Target, an Arm DNA-binding domain-containing protein from Bacteroidaceae: MKATIKIELRKDYATKEGKQMVCLRYTAYRRSTLISMNIAVYPKHWNKVSNTVRGSEPRCYYYNKAISEVYQKADTIVMENFFTPLPIPQFLERLKDKHHGNTDFYIFIENEIERLSLKTWGN

Starting nanobody, numbered sequentially rather than by an antibody scheme: QVQLVESGGGLVQAGGSLRLSCAASGFIDVVWRMEWYRQAPGKEREGVGFRSFNGHGTRYADSVKGRFTISRDNAKNTVYLQMNSLKPEDTAVYYCNVGVLGIGDEDDDYWGQGTQVTVSA

Here is the predicted structure of the unmutated complex.
């Protein structure tokens, strides 16, 4: 079984100003969770191909640096557990652990069950 | 958009060798991590091994260690799995995956069709 991570813009919620939250999605054992990075951007400033903030956002350098740091920490955890992926609770514990680096981000944990057949039917 | 095409599978007797290929298209630049997985009938997909050029090294599942080797060509867009001393328990569909410098996965778990390896006694 493979665990995956993805940086994405959360589409199901926007601020009053129309900004959307940048999140890390962790998927393992057919379940996934979203982890908020406390970074909100207008969708027009989001590059869906590279999953980064465009230069049109004035804070793009700082946002992309924070995004890269969270992604690298998550990737390290995934690769350390390549043959036996961590279940979501253990992944979240490891991601919050300061031994893997310093991260100052809000964690918004949303457990959902994702099945390939549900995506096929529900889409 | 990323497309991975596995090839090189087939029927082989126990003790034989096969070399699987993974051709990647739609990548911008450099493959920095190569991963192989397999799925036997009625079982979950499992990791076979990975090779990384950006700090995680190379690791293989205990069941294949010493027999399988992950490599790439100099063009860095084709990945190989050399499988030696094959056993009937290596019978599975084999899948590759690749890491590219931060270019996102897309909406779903992307898997190609894989390549069938069948090892007869």
């Amino acid at each position: 079984m493979k665990a995956t991570i993805k940086i994405e813009l959360r589409k199901d919620y926007a601020t009053k100003e129309g900004k959307q939250m940048v999140c890390l999605r962790y998927t393992a054992y057919r379940r996934s969770t979203l982890i908020s990075m406390n970074i909100a951007v207008y969708p027009k400033h989001w590059n869906k191909v590279s999953n980064t903030v465009r230069g049109s956002e004035p804070r793009c350098y700082y946002y992309n640096k924070a995004i890269s740091e969270v992604y690298q920490k998550a990737d390290t955890i995934v690769m350390e557990n390549f043959f036996t992926p961590l279940p979501i609770p253990q992944f979240l514990e490891r991601l919050k652990d300061k031994h893997h680096g310093n991260t100052d981000f809000y964690i918004f944990i949303e457990n959902e069950i994702e099945r390939l057949s549900l995506k096929t039917w529900g889409n | 958009q990323v497309q991975l095409v596995e090839s090189g599978g087939g029927l082989v007797q126990a003790g034989g060798s096969l070399r699987l290929s993974c051709a990647a298209s739609g990548f911008i630049d450099v493959v920095w991590r190569m991963e192989w997985y397999r799925q036997a009938p009625g079982k979950e997909r499992e990791g076979v091994g990975f090779r990384s050029f950006n700090g995680h090294g190379t690791r293989y599942a205990d069941s294949v260690k010493g027999r399988f080797t992950i490599s790439r060509d100099n063009a860095k867009n084709t990945v190989y799995l050399q499988m030696n001393s094959l056993k009937p328990e290596d019978t599975a569909v084999y899948y590759c995956n690749v890491g590219v410098l931060g270019i996102g996965d897309e909406d779903d778990d992307y898997w190609g069709q894989g390549t069938q390896v069948t090892v007869s006694a």

The site centers on the target's helical Met79 and loop residues Phe82 and Phe83, contacted by the binder's CDR2 and nearby framework. Binder Arg33, Glu35 and Asp107 form salt bridges with target Asp75, Lys2 and Lys6, respectively. All structures and binding outcomes here are predictions, with no measured affinities behind them.

## Candidate 1

Phe50Pro/Asp108Arg is predicted to destabilize the complex severely, and no reliable pose emerges. In the incumbent, the best design so far, CDR2 Phe50 rests on target Met79 and Phe82, while CDR3 Asp108 has no lasting contact. Proline removes the aromatic ring and may distort the backbone, though the charge reversal could also contribute.

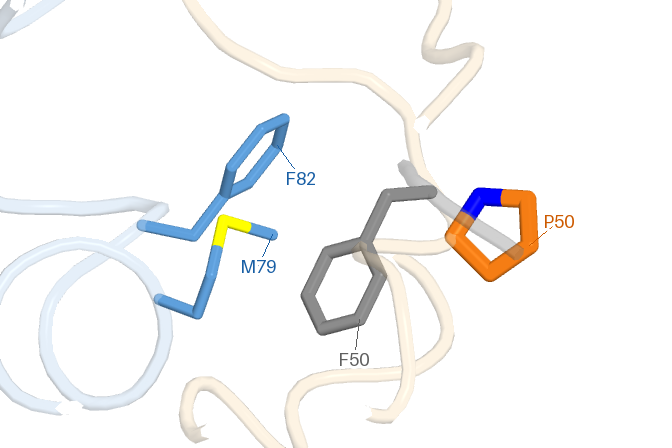
Phe50Pro overlaid on the earlier pose near target Met79 and Phe82, with the old side chain gray, the new one orange and target residues blue. In every panel, a dashed line is a polar contact in that particular model; a bond that most other predictions lack is treated as absent in the text.

## Candidate 2

Gly49Trp/Phe50Tyr is expected to reduce affinity sharply. Framework Gly49 only grazes target Phe82 and Phe83, and the variant cannot be placed confidently. Tryptophan may be too bulky there, while tyrosine brings a hydroxyl to a nonpolar contact.

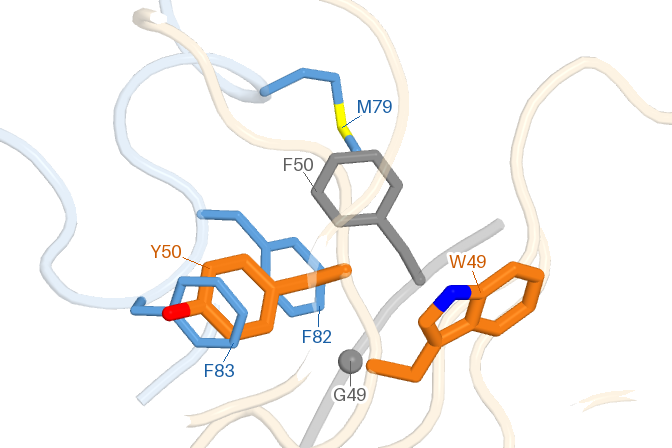
Gly49Trp/Phe50Tyr overlaid on the earlier pose, with target Met79, Phe82 and Phe83.

## Candidate 3

With Gly49Arg/Phe50Tyr, binding is predicted to be greatly impaired. The pose is again uncertain. A long, charged arginine seems ill suited to the target's phenylalanines, but Tyr50 appears here too and could account for both losses.

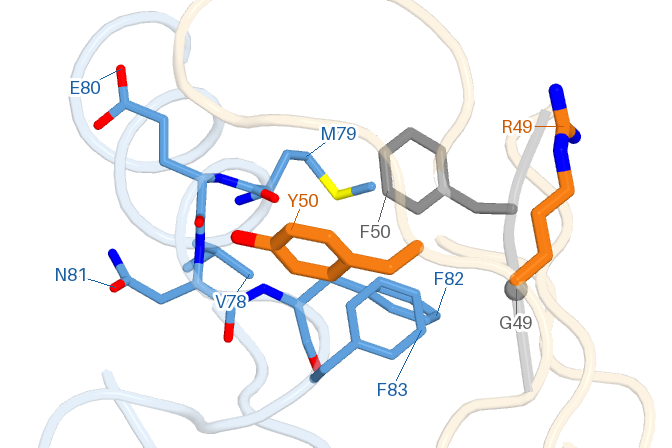
Gly49Arg/Phe50Tyr overlaid on the earlier pose, with target Val78 through Phe83.

## Candidate 4

Gly49Asn/Asn97Asp is predicted to diminish binding substantially. Phe50 is intact this time, yet no dependable pose results. CDR3 Asn97 only brushes target Lys2, whose charge should suit aspartate. Crowding at binder position 49 is therefore plausible, though not isolated.

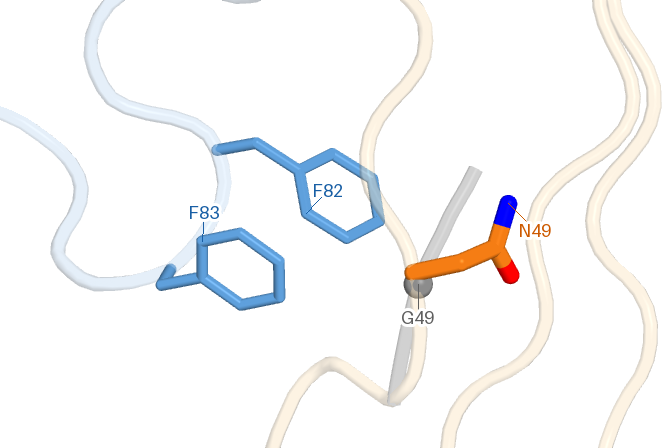
Gly49Asn overlaid on the earlier pose, beside target Phe82 and Phe83.

## Candidate 5

For Gly47Val/Gly49Tyr, a large drop in affinity is expected. Both framework glycines lightly touch target Phe82 and Phe83, and their replacements yield no settled pose. Even hydrophobic side chains may lack room here.

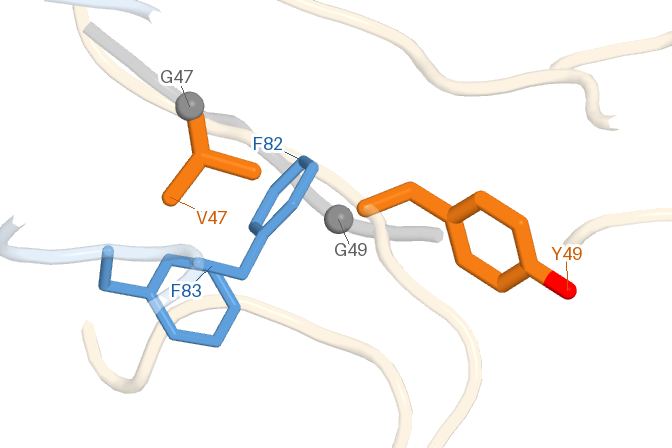
Gly47Val/Gly49Tyr overlaid on the earlier pose, beside target Phe82 and Phe83.

## Candidate 6

Asp105Ile/Asp107Ala is predicted to stabilize the complex and becomes the incumbent. CDR3 Asp105 merely skimmed target Ile5, Lys6 and Asn51. In a shifted pose, Ile105 packs against target Ile7, Thr52, Ile67, Ser68 and Tyr71. Ala107 gives up the Lys6 salt bridge and hydrogen-bonds through its backbone to Tyr71.

Binder Ile103 also gains contact with target Val49 and Ser50, and binder Glu106 with Lys6. Burying a branched hydrocarbon between the target's strand and helix likely helps, although neither mutation is tested alone.

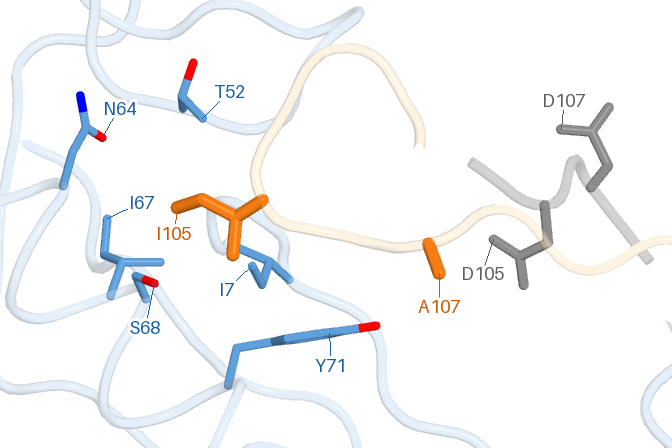
Asp105Ile/Asp107Ala with the old binder overlaid on the new pose, among target Ile7, Thr52, Ile67, Ser68 and Tyr71.

## Candidate 7

Leu101Arg/Glu106Asn is expected to enhance affinity, and both CDR3 mutations carry forward. Neither residue at 101 holds a steady contact. Asn106 keeps glutamate's packing on target Lys6 and Ile7 and its hydrogen bond to the Ile7 backbone, but loses the Lys6 salt bridge and the Asn51 and Tyr71 contacts.

Binder Ile103 leaves target Ser50, while Ile105 gains a backbone hydrogen bond to that serine and packs against Asn51. The shorter Asn106 may let the loop seat better.

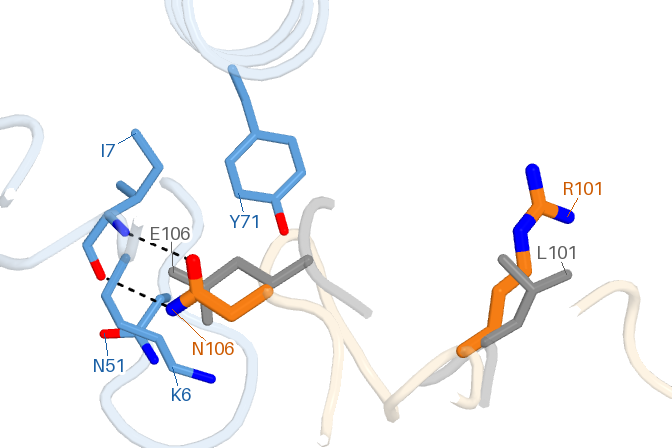
Leu101Arg/Glu106Asn, with target Lys6, Ile7, Asn51 and Tyr71.

## Candidate 8

Binding is predicted to fall steeply with Asn106Lys/Asp109Leu. Lys106 loses its hold on target Lys6 and Ile7, perhaps repelled by Lys6, and Leu109 cannot keep the salt bridge that CDR3 Asp109 makes with target Lys2. The backbone hydrogen bonds of binder Ile105 and Ala107 also disappear, suggesting a broadly loosened loop.

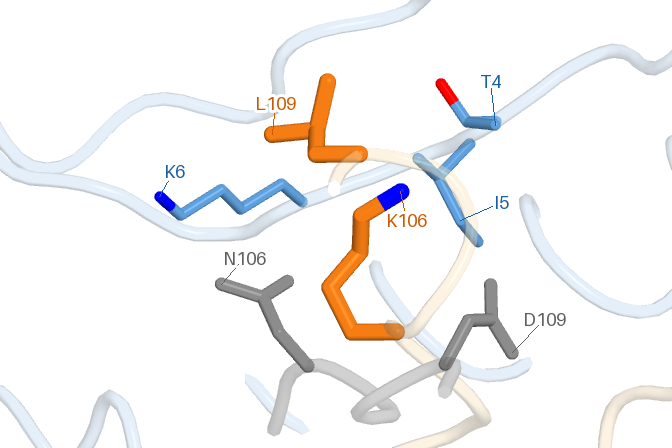
Asn106Lys/Asp109Leu with the old binder overlaid on the new pose, near target Thr4, Ile5 and Lys6.

## Candidate 9

Gly99Ala/Ile103Gly is predicted to boost binding and replaces the incumbent. CDR3 position 99 has no stable contact before or after. Position 103 trades packing on target Val49 for a faint touch on Ser50. The contacts do not explain the gain, which might reflect a more comfortable loop conformation.

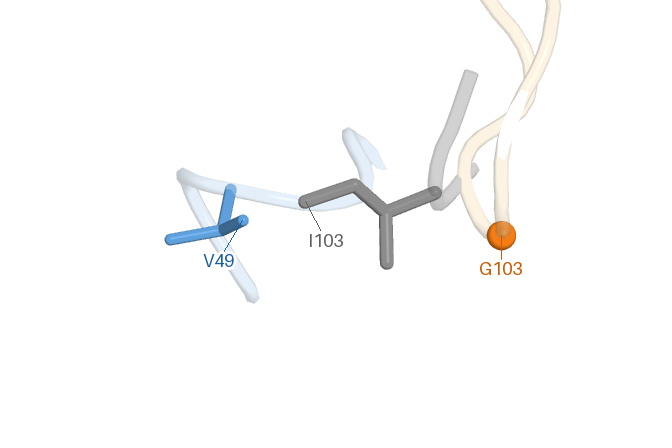
Ile103Gly beside target Val49.

## Candidate 10

Phe50Asn/Asn106Gln is predicted to impair binding heavily. Binder Asn50 still meets target Met79 and Phe82 and adds a hydrogen bond to the Met79 backbone. Gln106 retains the Ile7 hydrogen bond but packs on Tyr71 in place of Ile7.

Elsewhere, binder Ile105 gains target Thr52 and Asn64, but binder His56 loses Asp75 and Met79, and Arg45 loses its backbone bond to Met1. A small amide probably replaces the aromatic ring poorly, though Gln106 may share responsibility.

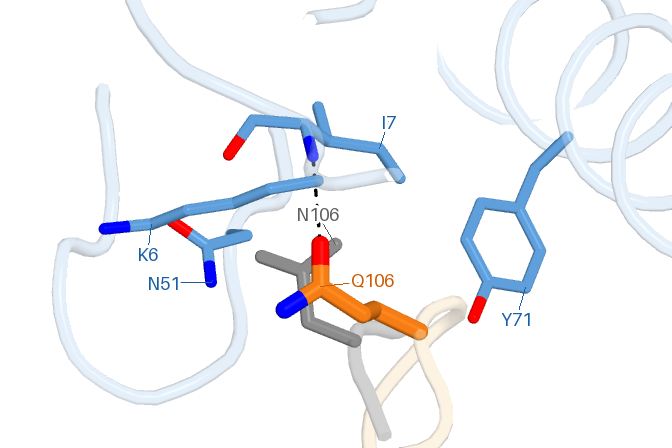
Asn106Gln, with target Lys6, Ile7, Asn51 and Tyr71.

## Candidate 11

Gly47Met/Val48Pro is expected to leave affinity essentially unchanged, so the incumbent stays. Framework Met47 packs against target Phe82 and Phe83, while Pro48, like valine, only skirts Phe83. Binder Arg33, Glu35 and Phe50 gain packing, but Tyr37 loses target Lys2 and Phe82, and Arg45 its bond to Met1. Position 47 can apparently accept bulk, with gains and losses canceling.

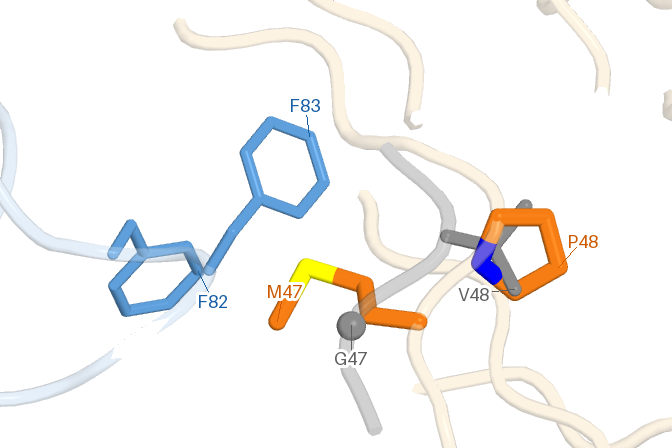
Gly47Met/Val48Pro beside target Phe82 and Phe83.

## Candidate 12

Ile105Thr/Asn106Tyr is predicted to destabilize the complex. Thr105 packs only against target Thr52, giving up isoleucine's broad contact and the Ser50 backbone bond. Tyr106 lies on target Ile7, Asn51 and Tyr71 but lacks the Ile7 hydrogen bond. The added ring seemingly cannot make up for these losses.

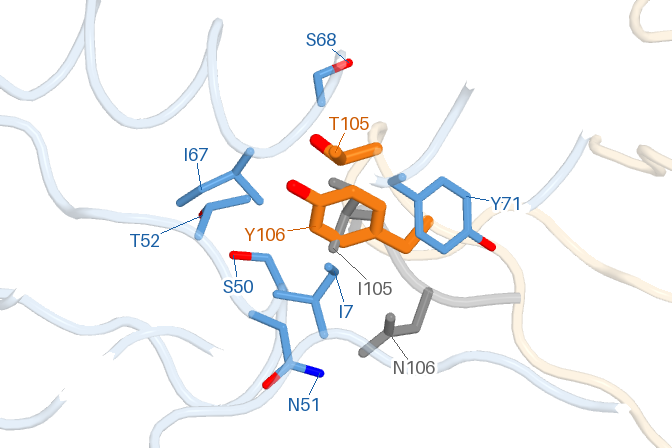
Ile105Thr/Asn106Tyr among target Ile7, Ser50, Asn51, Thr52, Ile67, Ser68 and Tyr71.

## Candidate 13

Lower affinity is expected for Glu46Ser/Gly104His. Framework position 46 stays marginal to target Met1. CDR3 Gly104 hardly reached target Ser50, whereas His104 packs on it and Val49 and hydrogen-bonds to the Val49 backbone. These added contacts leave the decline unexplained, though the loop may need glycine's flexibility.

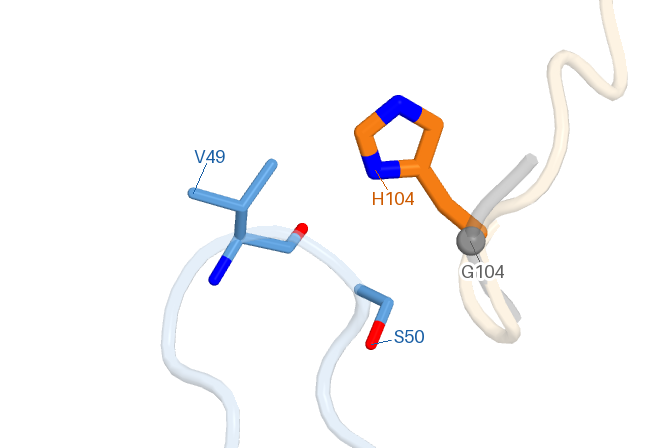
Gly104His beside target Val49 and Ser50.

## Candidate 14

Phe50Leu/Asn106Thr is predicted to diminish binding greatly. Binder Leu50 keeps target Phe82 but loses Met79. Thr106 packs on target Ile7 and Tyr71 without the Ile7 hydrogen bond. Binder Ile105 moves toward target Thr52 and Asn64, losing Ile7 and the Ser50 bond, and His56 loses its bond to Asp75. Both ends of the interface appear disturbed.

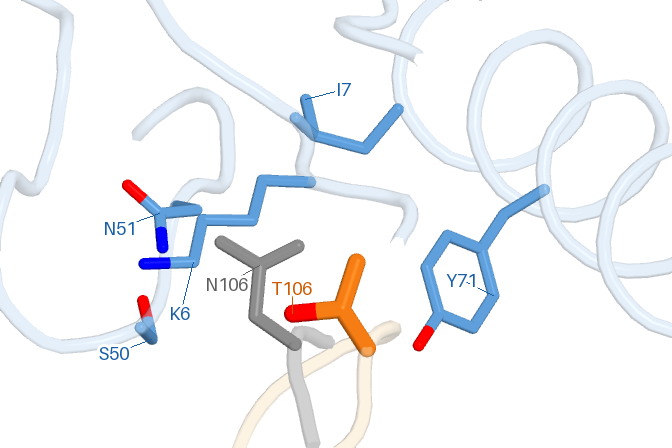
Asn106Thr, with target Lys6, Ile7, Ser50, Asn51 and Tyr71.

## Candidate 15

With Gly49Ala/Ile105Gly, the complex is predicted to be strongly destabilized. Gly105 retains only a slight touch on target Tyr71, abandoning the hydrophobic patch and the Ser50 bond. Binder Ala49 grazes target Phe83, Phe50 gains contact with that ring, and Arg59 loses its hydrogen bond to the Met79 backbone. Removing isoleucine is a likely cause, but every candidate that changes Gly49 has also fared poorly.

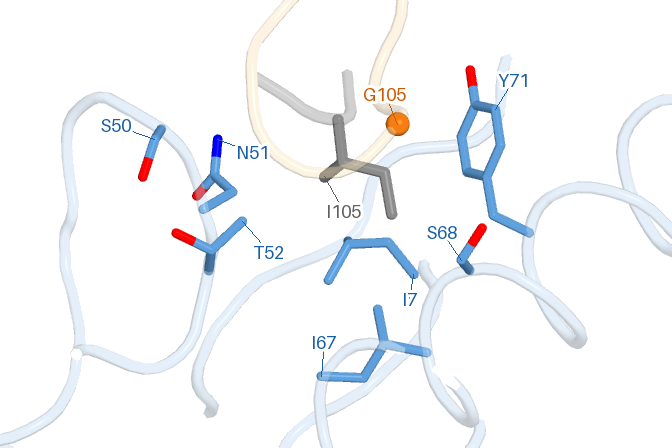
Ile105Gly among target Ile7, Ser50, Asn51, Thr52, Ile67, Ser68 and Tyr71.

## Candidate 16

Asn97Met/Arg101Pro is predicted to impair binding. CDR3 position 97 remains barely in reach of target Lys2, and 101 still has no persistent contact. Binder Trp111 picks up target Gly122, but Asp109 loses its Lys2 salt bridge, suggesting an indirect effect through loop shape.

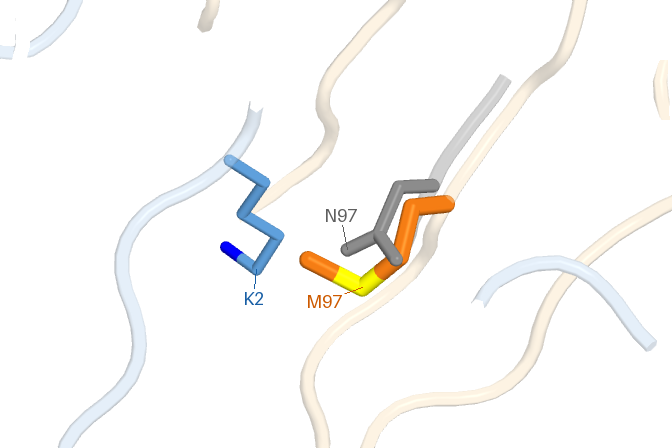
Asn97Met near target Lys2.

## What the predictions favor

The best design is candidate 9, carrying Gly99Ala/Leu101Arg/Ile103Gly/Asp105Ile/Glu106Asn/Asp107Ala. It has a confidently modelled interface and is predicted to bind far better than the start.

Final sequence: QVQLVESGGGLVQAGGSLRLSCAASGFIDVVWRMEWYRQAPGKEREGVGFRSFNGHGTRYADSVKGRFTISRDNAKNTVYLQMNSLKPEDTAVYYCNVAVRGGGINADDYWGQGTQVTVSA

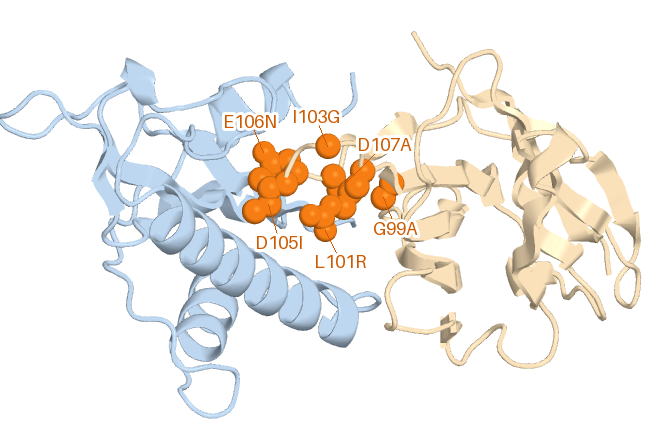
The final complex, with the target pale blue, the binder pale orange and side chains that differ from the start as orange spheres.

The predictions favor a binder that covers two hydrophobic patches. Target Met79, Phe82 and Phe83 suit phenylalanine at binder position 50 next to glycine at 49, supported by Tyr37, His56, Arg59 and Ala61. Target Ile7, Ile67 and Tyr71 suit a branched hydrophobe such as Ile105, followed by a compact hydrogen-bonding Asn106 and a small Ala107, in a loop with glycines at 103 and 104.

Around these patches, acidic Glu35 and Asp109 pair with target Lys2, basic Arg33 pairs with Asp75, and Arg45 makes a backbone bond to Met1. The side-chain salt bridges to target Lys6 appear dispensable.

Since mutations always come in pairs, individual effects remain inferences. The changes to avoid appear to be enlarging binder Gly49, replacing Phe50, making 105 small or polar, placing a positive charge at 106, and disrupting the Asp109 salt bridge. Added contacts alone do not assure better predicted binding.